The target is a helix-turn-helix domain-containing protein from Enterobacterales, possibly one domain of a longer chain. Its site combines one face of a helix with neighboring loops, and the binder is a nanobody.

Target sequence: MNREMMTLPEVARYIGVAPATLVRVLCNRGSLDGVPLPEAVDKAPPGRRHWLFHEVRQFRHALERARHQV

Starting nanobody: QVQLVESGGGLVQPGGSLRLSCVASGFTVRSWSMNWFRQAPGKEREFVAGVGRYDGETYYADSVKGRFTVSRDDAKNTVYLQMNSLKPEDTGVYYCKRGGFVGVGSLWGQGTQVTVSS

The two are predicted to dock like this:
Amino acid sequence: MNREMMTLPEVARYIGVAPATLVRVLCNRGSLDGVPLPEAVDKAPPGRRHWLFHEVRQFRHALERARHQV
Amino acid sequence: QVQLVESGGGLVQPGGSLRLSCVASGFTVRSWSMNWFRQAPGKEREFVAGVGRYDGETYYADSVKGRFTVSRDDAKNTVYLQMNSLKPEDTGVYYCKRGGFVGVGSLWGQGTQVTVSS
Repeated sequence: MNREMMTLPEVARYIGVAPATLVRVLCNRGSLDGVPLPEAVDKAPPGRRHWLFHEVRQFRHALERARHQV
Repeated sequence: QVQLVESGGGLVQPGGSLRLSCVASGFTVRSWSMNWFRQAPGKEREFVAGVGRYDGETYYADSVKGRFTVSRDDAKNTVYLQMNSLKPEDTGVYYCKRGGFVGVGSLWGQGTQVTVSS
């Protein structure tokens, strides 16, 4: 696990959602459960965009905290 | 207005060291993911090292682990990249980047040239 970059399907798998869920987040407000998605490194179409793993890791931690506030 | 200014680049022999600085203004580096990227001639910009917001956890590309150290000085609002055991393949323009969110966007510095050559 020395990957520095993640594609949209990899991000979805890592945070535990379907890829279609992330596509909807990107198309709407850029937030999931009130937590903003980190900006991708590039401006490619969603299917070819890349995110930094460590930013996605922090995003997942924030999602877990938000889900436990209920 | 927000700004990132890199410095510390230069020409160095293989095996040498350099320390890059990225001074931020208009925002607090502690509150953001701060990263170093580099771009060699004819190649795409690649991630080098980063420091996570608040917790200060550090992250490295495999090609630089054990040789480079990223750090953050919250009091000086500055991010550093200590580069040791430099190799010719480390040559490129090094950019400081503030990580963004959808709707806020990322911020890039102008870059500083690092050249490792005999």

The target's helix contributes Phe53, His54, Glu55, Arg57 and Gln58. Its loops add Arg3 to Met5, Pro36, Pro38 to Val41, and Leu52. Numbering runs sequentially along each chain and follows no antibody scheme. Every mutation is in the nanobody, whose binding loops are CDR1, CDR2 and CDR3. All structures and effects on binding here are computed, not measured.

## Trial 1: positions 105 and 106

What happens when CDR3 takes glycine 105 to serine and serine 106 to asparagine?

Predicted affinity rises, and both mutations are kept. Binder Ser106 only grazes the target, whereas the longer Asn106 rests against target Glu39 and hydrogen-bonds to the backbone of Ala40. Ser105 makes no steady contact, so the asparagine is the likelier contributor. Elsewhere, binder Lys97 gains a salt bridge to target Glu55, while binder Arg53 loses its backbone bond to target Gln58.

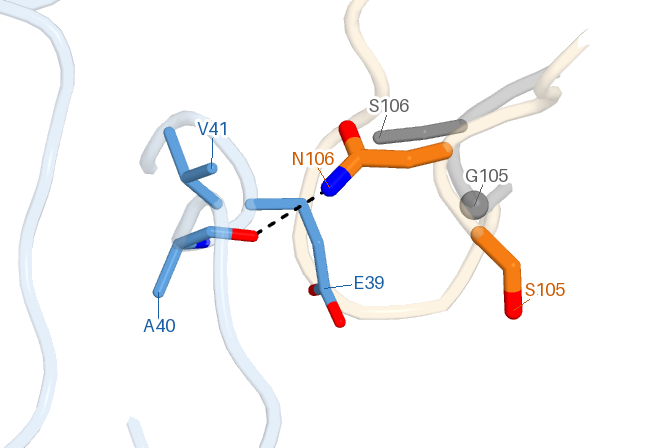
Glycine 105 to serine and serine 106 to asparagine beside target Glu39, Ala40 and Val41, with old side chains gray, new ones orange and target residues blue. These views use one predicted model apiece and draw its polar contacts as dashes; the discussion ignores those that don't recur across predictions.

## Trial 2: positions 54 and 106

What about tyrosine 54 to glutamine in CDR2, with asparagine 106 to arginine in CDR3?

Predicted affinity falls, so neither is kept. Binder position 54 has no steady contact either way. Arg106 forms a salt bridge with target Glu39 and reaches Val41, but it gives up the bond to Ala40 and comes close to the positive Lys43. Repulsion there may offset the new charge pair.

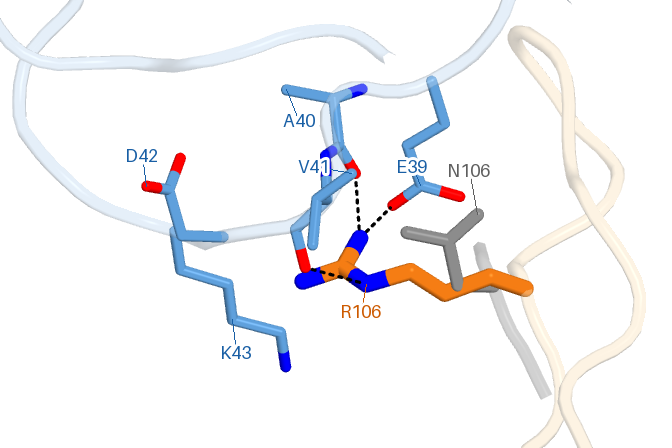
Asparagine 106 to arginine beside target residues Glu39 through Lys43.

## Trial 3: positions 100 and 101

How does CDR3 respond to glycine 100 to isoleucine and phenylalanine 101 to arginine?

There is a large fall in predicted affinity, and the pair is dropped. In the best design so far, binder Gly100 bonds backbone to backbone with target Glu39, and binder Phe101 lies against target Pro36 and Pro38. The variant cannot be placed reliably. A branched side chain may obstruct that close backbone approach, and arginine may suit the nonpolar prolines poorly.

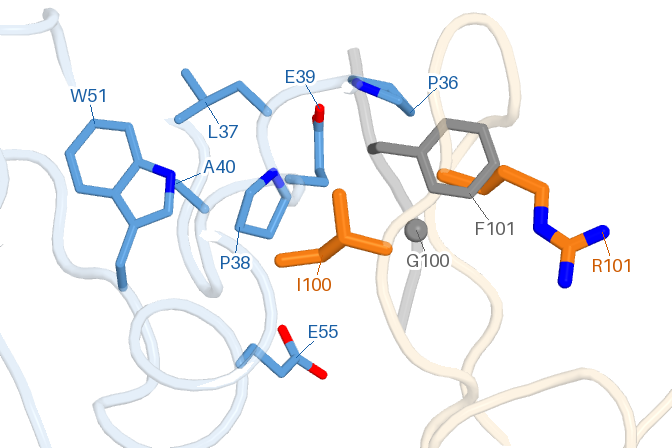
Glycine 100 to isoleucine and phenylalanine 101 to arginine, laid onto the earlier pose near target Pro36, Pro38 and Glu39.

## Trial 4: positions 97 and 99

What do lysine 97 to glutamine and glycine 99 to aspartate do in CDR3?

Predicted affinity falls steeply, and both are discarded. Binder Lys97 pairs with target Glu55, which binder Gly99 just brushes. The mutations remove a positive charge and add a negative one near that glutamate. Repulsion is plausible, though the variant has no dependable pose to confirm it.

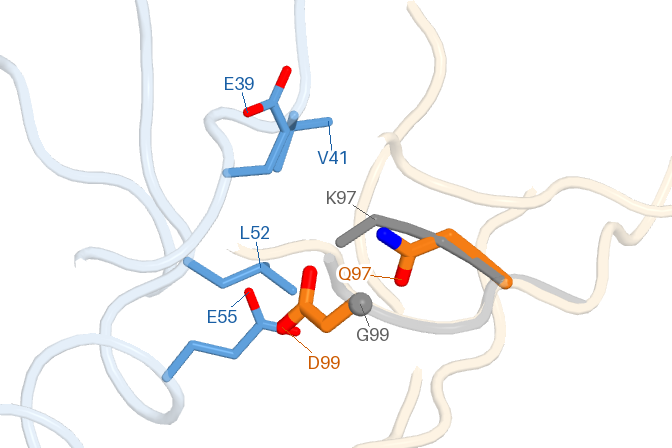
Lysine 97 to glutamine and glycine 99 to aspartate, laid onto the earlier pose near target Glu39, Val41, Leu52 and Glu55.

## Trial 5: positions 33 and 101

What follows from serine 33 to arginine in CDR1 and phenylalanine 101 to isoleucine in CDR3?

A sharp fall in predicted affinity rules the pair out. Binder Ser33 sits against target Glu55 and hydrogen-bonds to it. Arginine complements that charge but may be too long for the space, while isoleucine lacks the flat ring that binder Phe101 lays on the target's prolines. The variant's placement is uncertain, so both explanations are tentative.

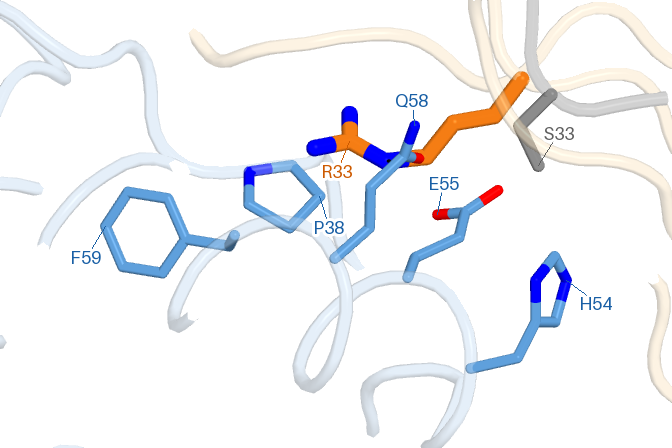
Serine 33 to arginine near target His54, Glu55 and Gln58.

## Trial 6: positions 54, 57 and 97

What is the effect of tyrosine 54 to methionine and glutamate 57 to aspartate in CDR2, plus lysine 97 to phenylalanine in CDR3?

Predicted affinity rises, and all three carry forward. Binder position 97 trades its salt bridge with target Glu55 for packing against target Val41 and Leu52. Covering this nonpolar patch with a ring probably helps, although the mutations are not tested separately.

Binder Met54 makes no steady contact, and the shorter Asp57 loses the salt bridge to target Arg57 in this model. Binder Arg53 regains its backbone bond to target Gln58, while binder Asn35 loses a bond to target Glu55.

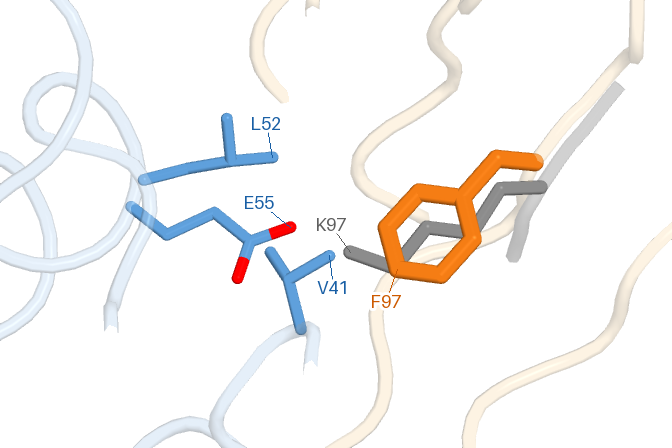
Lysine 97 to phenylalanine beside target Val41, Leu52 and Glu55.

## Trial 7: positions 35, 52 and 59

How does the design fare with asparagine 35 to alanine in CDR1, and glycine 52 to proline and tyrosine 59 to tryptophan in CDR2?

Predicted affinity falls a long way, and none is retained. Binder Ala35 cannot make the asparagine's hydrogen bond to target His54, and Trp59 loses the tyrosine's bond to target Arg57. Binder Pro52 and Trp59 both press against target His54, with the tryptophan also reaching Phe53, but this packing seems a poor exchange. Binder Asp55 also loses its bond to target Gln58, and binder Phe97 leaves target Val41.

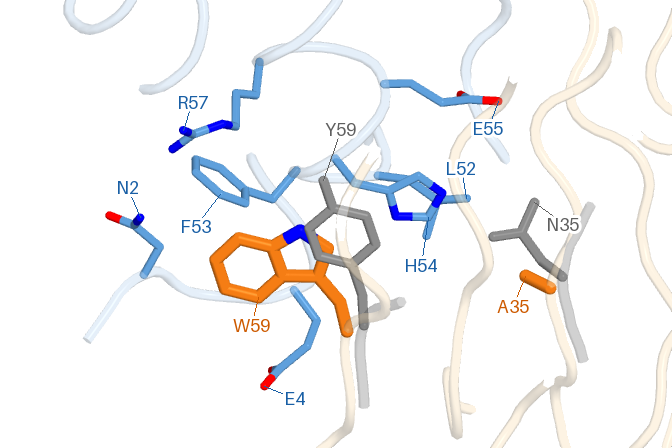
Tyrosine 59 to tryptophan and asparagine 35 to alanine near target Leu52, Phe53, His54 and Arg57.

## Trial 8: positions 97 and 103

What comes of phenylalanine 97 to valine and glycine 103 to glutamine, both in CDR3?

Predicted affinity falls, leaving the best design so far unchanged. Binder Val97 is still nonpolar but apparently too short to reach target Val41 and Leu52, and framework Trp108 also loses touch with that valine. Binder Gln103 gains packing and a hydrogen bond at target Arg29, which seemingly cannot make up for the lost coverage.

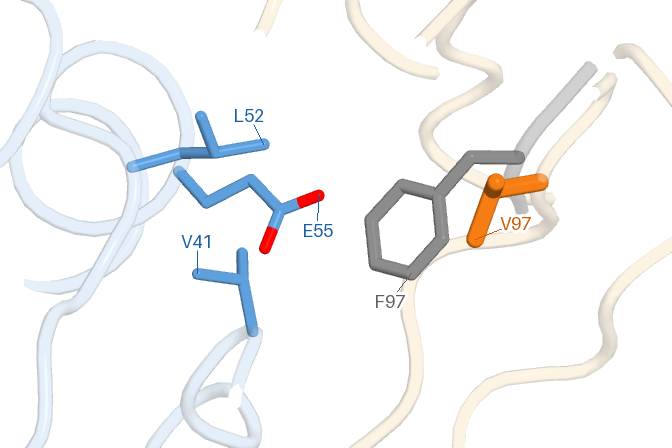
Phenylalanine 97 to valine beside target Val41, Leu52 and Glu55.

## Trial 9: positions 52 and 102

What happens with glycine 52 to serine in CDR2 and valine 102 to lysine in CDR3?

The result is a rise in predicted affinity, and both mutations stay. Where binder Gly52 hardly meets the target, Ser52 supplies a small hydroxyl that hydrogen-bonds to target His54. Binder Lys102 lies against target Pro36, giving up the valine's contacts with Arg29 and Leu37, including a backbone bond.

Binder Phe47 exchanges target His54 for Met5, and binder Tyr59 gains packing on target Glu4 and Phe53. Either mutation could underlie the gain.

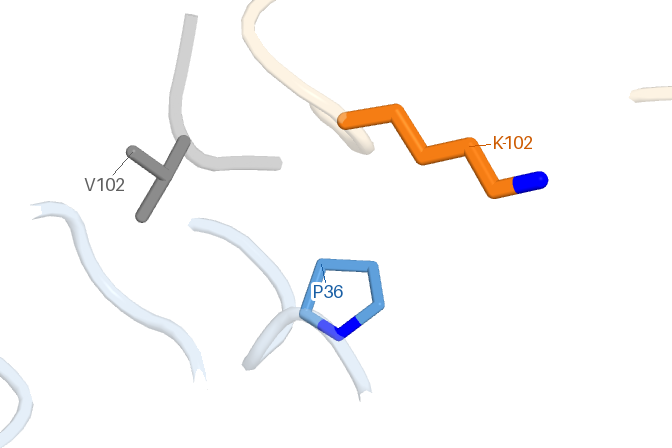
Valine 102 to lysine beside target Pro36, with the old binder laid onto the new pose.

## Trial 10: positions 33 and 53

What do serine 33 to isoleucine in CDR1 and arginine 53 to leucine in CDR2 bring?

They bring a large fall in predicted affinity and are set aside. Binder Ile33 touches target His54, Glu55 and Gln58 but cannot make the serine's hydrogen bond to Glu55. Binder Leu53 loses the backbone bond to target Gln58, and binder Ser52 loses its bond to target His54. This polar helix face appears to reward hydrogen bonds more than added nonpolar contact.

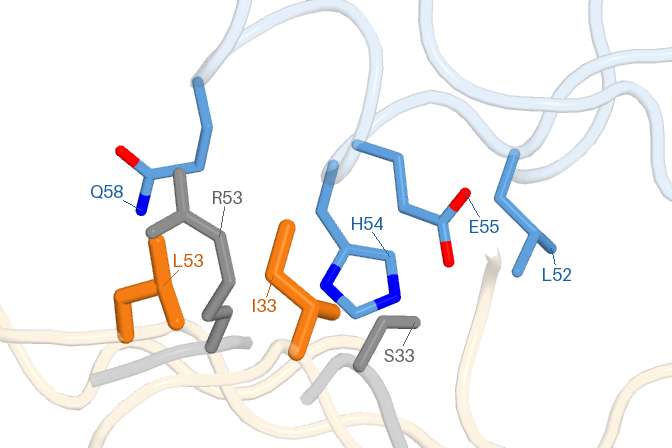
Serine 33 to isoleucine and arginine 53 to leucine near target His54, Glu55 and Gln58.

## Trial 11: positions 33 and 105

And serine 33 to glutamine in CDR1, with serine 105 to glycine in CDR3?

Predicted affinity falls sharply, so both are dropped. No reliable pose emerges. Glutamine can donate hydrogen bonds, but may be too long to replace binder Ser33 against target Glu55. Binder Ser105 only skims target Glu39, though glycine there could loosen the loop.

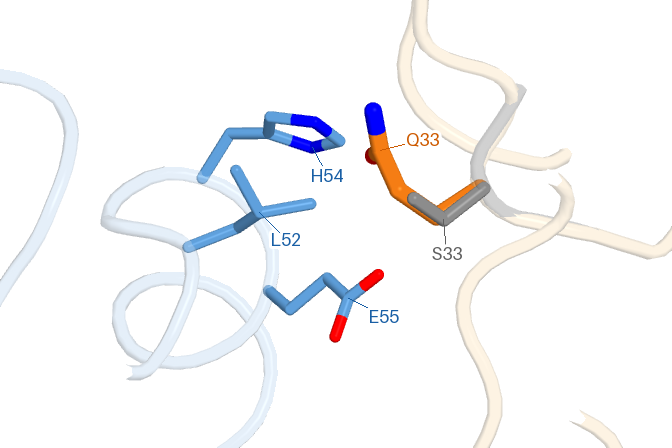
Serine 33 to glutamine, laid onto the earlier pose near target Leu52, His54 and Glu55.

## Trial 12: positions 99 and 100

How do glycine 99 to serine and glycine 100 to proline affect the design through CDR3?

Predicted affinity falls heavily, and the glycines remain. Binder Gly99 lies near target Glu55, and binder Gly100 pairs with the backbone of target Glu39. Proline restricts the backbone and lacks an amide hydrogen, so it could disrupt that pairing, although the variant's pose is too uncertain to show this.

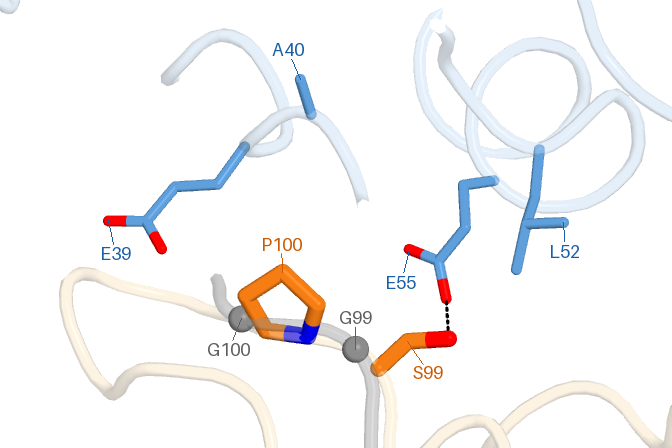
Glycine 99 to serine and glycine 100 to proline near target Glu39, Ala40, Leu52 and Glu55.

## Trial 13: positions 52 and 99

What about serine 52 to glutamine in CDR2, alongside glycine 99 to leucine in CDR3?

Predicted affinity falls, and neither is adopted. Binder Gln52 bonds to target Gln58 instead of His54. Binder Leu99 adds contact with target Glu39, Val41 and Glu55, but binder Asn35 and Arg53 lose their bonds to the helix, and Ser33 loses its packing. The larger side chains may nudge the nanobody out of position.

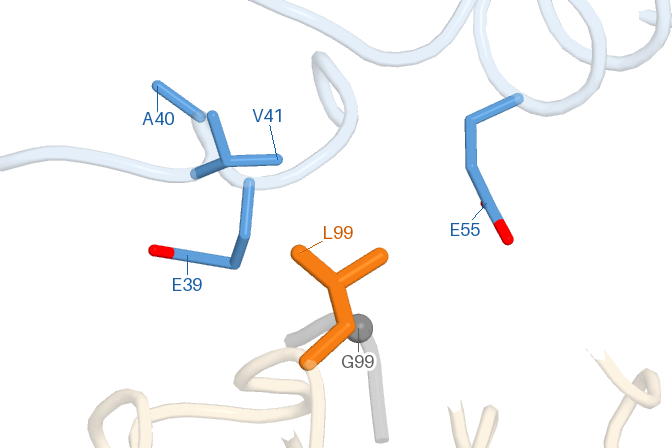
Glycine 99 to leucine beside target Glu39, Ala40, Val41 and Glu55.

## Trial 14: positions 51 and 59

What results from valine 51 to threonine and tyrosine 59 to asparagine in CDR2?

Predicted affinity holds about level, and the best design so far stands. Binder position 51 only grazes target His54 with either residue. Binder Asn59 keeps contact with that histidine but loses the tyrosine's contacts with target Glu4, Phe53 and Arg57. Neighbors may compensate, since binder Ala61 now meets target Glu4 and the backbone of binder Thr58 bonds to target Arg57.

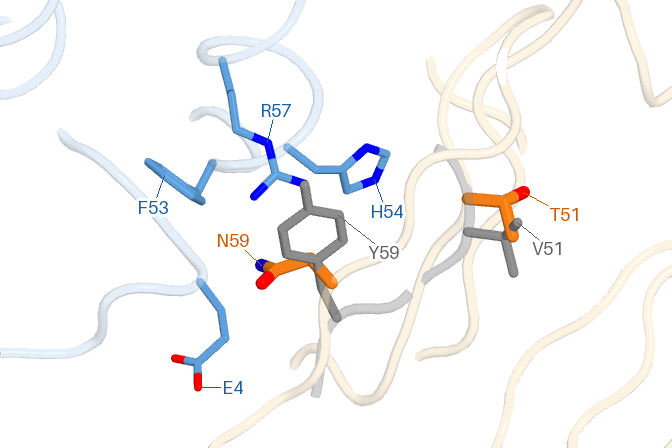
Tyrosine 59 to asparagine and valine 51 to threonine near target Glu4, Phe53, His54 and Arg57.

## Trial 15: positions 52, 53 and 106

What happens when CDR2 takes serine 52 to glycine and arginine 53 to leucine, and CDR3 takes asparagine 106 to serine?

The fall in predicted affinity is large, and all three are discarded. Binder positions 52 and 53 lose their bonds to target His54 and Gln58. Binder Asn106 by now hydrogen-bonds to target Glu39 and the backbone of Ala40 and Val41, whereas serine scarcely reaches Ala40. Weakening the hold on both helix and loop probably explains the drop.

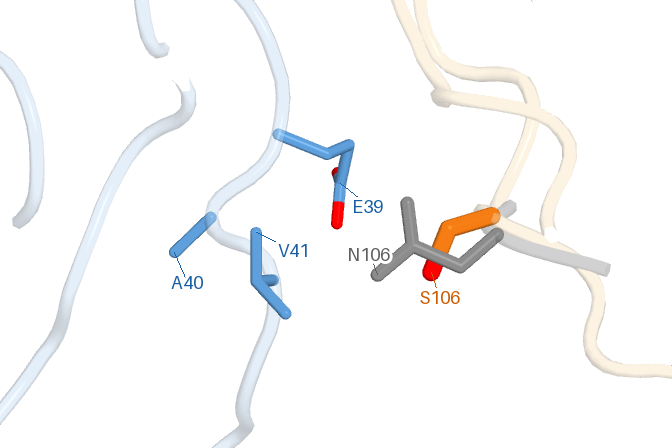
Asparagine 106 to serine beside target Glu39, Ala40 and Val41.

## Trial 16: positions 35, 52 and 105

What is the effect of asparagine 35 to methionine in CDR1, serine 52 to tyrosine in CDR2 and serine 105 to histidine in CDR3?

Predicted affinity falls steeply, and none carries forward. Binder Asn35 and Ser52 both hydrogen-bond to target His54. Methionine is a poor bonding partner and tyrosine may crowd the space, while His105 adds bulk near target Glu39. With no trustworthy pose, the cause stays uncertain.

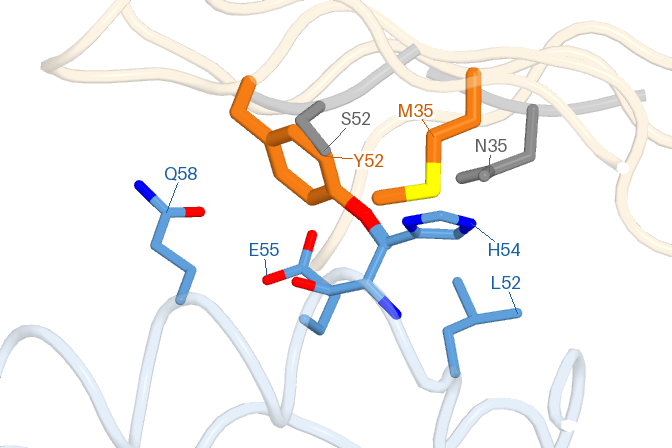
Serine 52 to tyrosine and asparagine 35 to methionine near target Leu52, His54, Glu55 and Gln58.

## Trial 17: positions 53, 55 and 97

How do arginine 53 to isoleucine and aspartate 55 to serine in CDR2 fare with phenylalanine 97 to tyrosine in CDR3?

Predicted affinity falls markedly, so the set is dropped. Binder Tyr97 still covers target Val41 and Leu52, so the visible losses are in CDR2. Binder Ile53 loses the backbone bond to target Gln58, Ser55 loses a faint contact, and Ser52 no longer bonds to target His54. Because the bond from position 53 uses the backbone, arginine may help indirectly by shaping the loop.

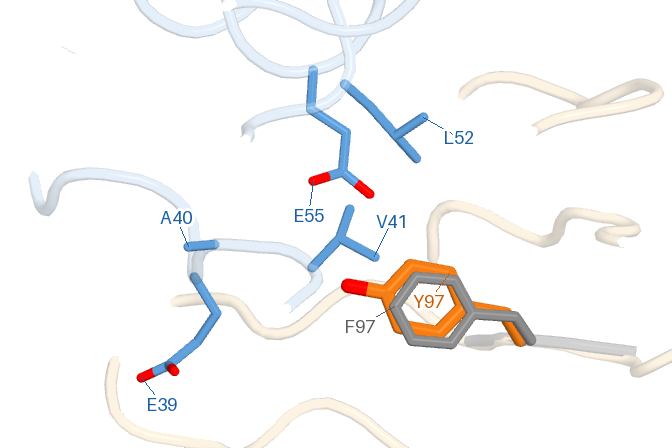
Phenylalanine 97 to tyrosine near target Glu39, Val41, Leu52 and Glu55.

## Trial 18: positions 33, 105 and 106

What follows from serine 33 to aspartate in CDR1, with serine 105 to glycine and asparagine 106 to serine in CDR3?

Predicted affinity falls sharply, and none is kept. The variant has no dependable placement. Binder Asp33 would set a negative charge against target Glu55, while the two reversions probably give up the asparagine's hydrogen bonds along target Glu39 to Val41.

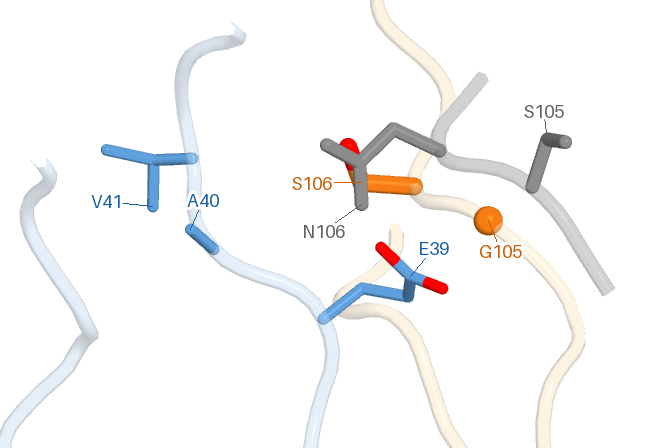
Asparagine 106 to serine and serine 105 to glycine near target Glu39, Ala40 and Val41.

## What this target wants from a binder

The best design overall comes from trial 9 and combines the mutations of trials 1, 6 and 9. Its predicted affinity is far above that of the start, and its interface is modelled with confidence.

Final nanobody: QVQLVESGGGLVQPGGSLRLSCVASGFTVRSWSMNWFRQAPGKEREFVAGVSRMDGDTYYADSVKGRFTVSRDDAKNTVYLQMNSLKPEDTGVYYCFRGGFKGVSNLWGQGTQVTVSS

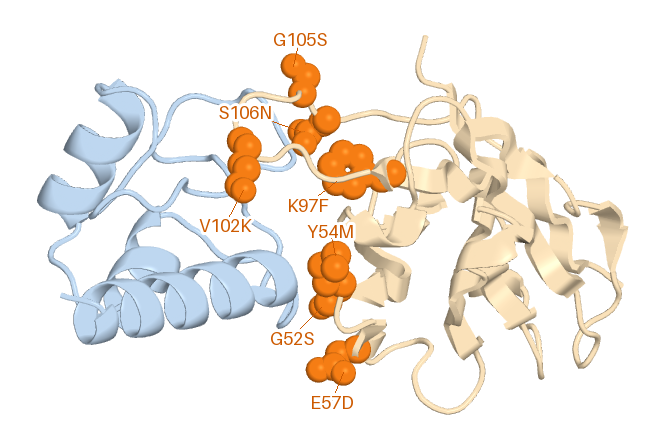
The whole final complex, with the target pale blue, the binder pale orange and side chains that differ from the start as orange spheres.

Because mutations come in groups, these preferences are inferences. Against the target's helix, the predictions favor compact hydrogen-bonding side chains: binder Ser33 for target Glu55, and binder Asn35 and Ser52 for target His54. They also favor keeping binder Arg53, whose backbone bonds to target Gln58. Binder Asp57 and Tyr59 both engage target Arg57 in the final model, though the tyrosine appears replaceable.

On the target's nonpolar patch of Met5, Val41 and Leu52, the predictions favor aromatic rings, supplied by binder Phe97 and framework Phe37, Phe47 and Trp108. Along the target's loop from Pro36 to Val41, they favor binder Gly100 for backbone pairing, Phe101 against the proline and Asn106 for hydrogen bonds.

The predictions argue against larger or acidic residues at binder position 33, bulk at 52, nonpolar replacements at 53, a short side chain at 97, arginine at 106, and replacing the glycines at 99 and 100. Extra contact tends not to pay when it costs the hydrogen bonds to the target's helix.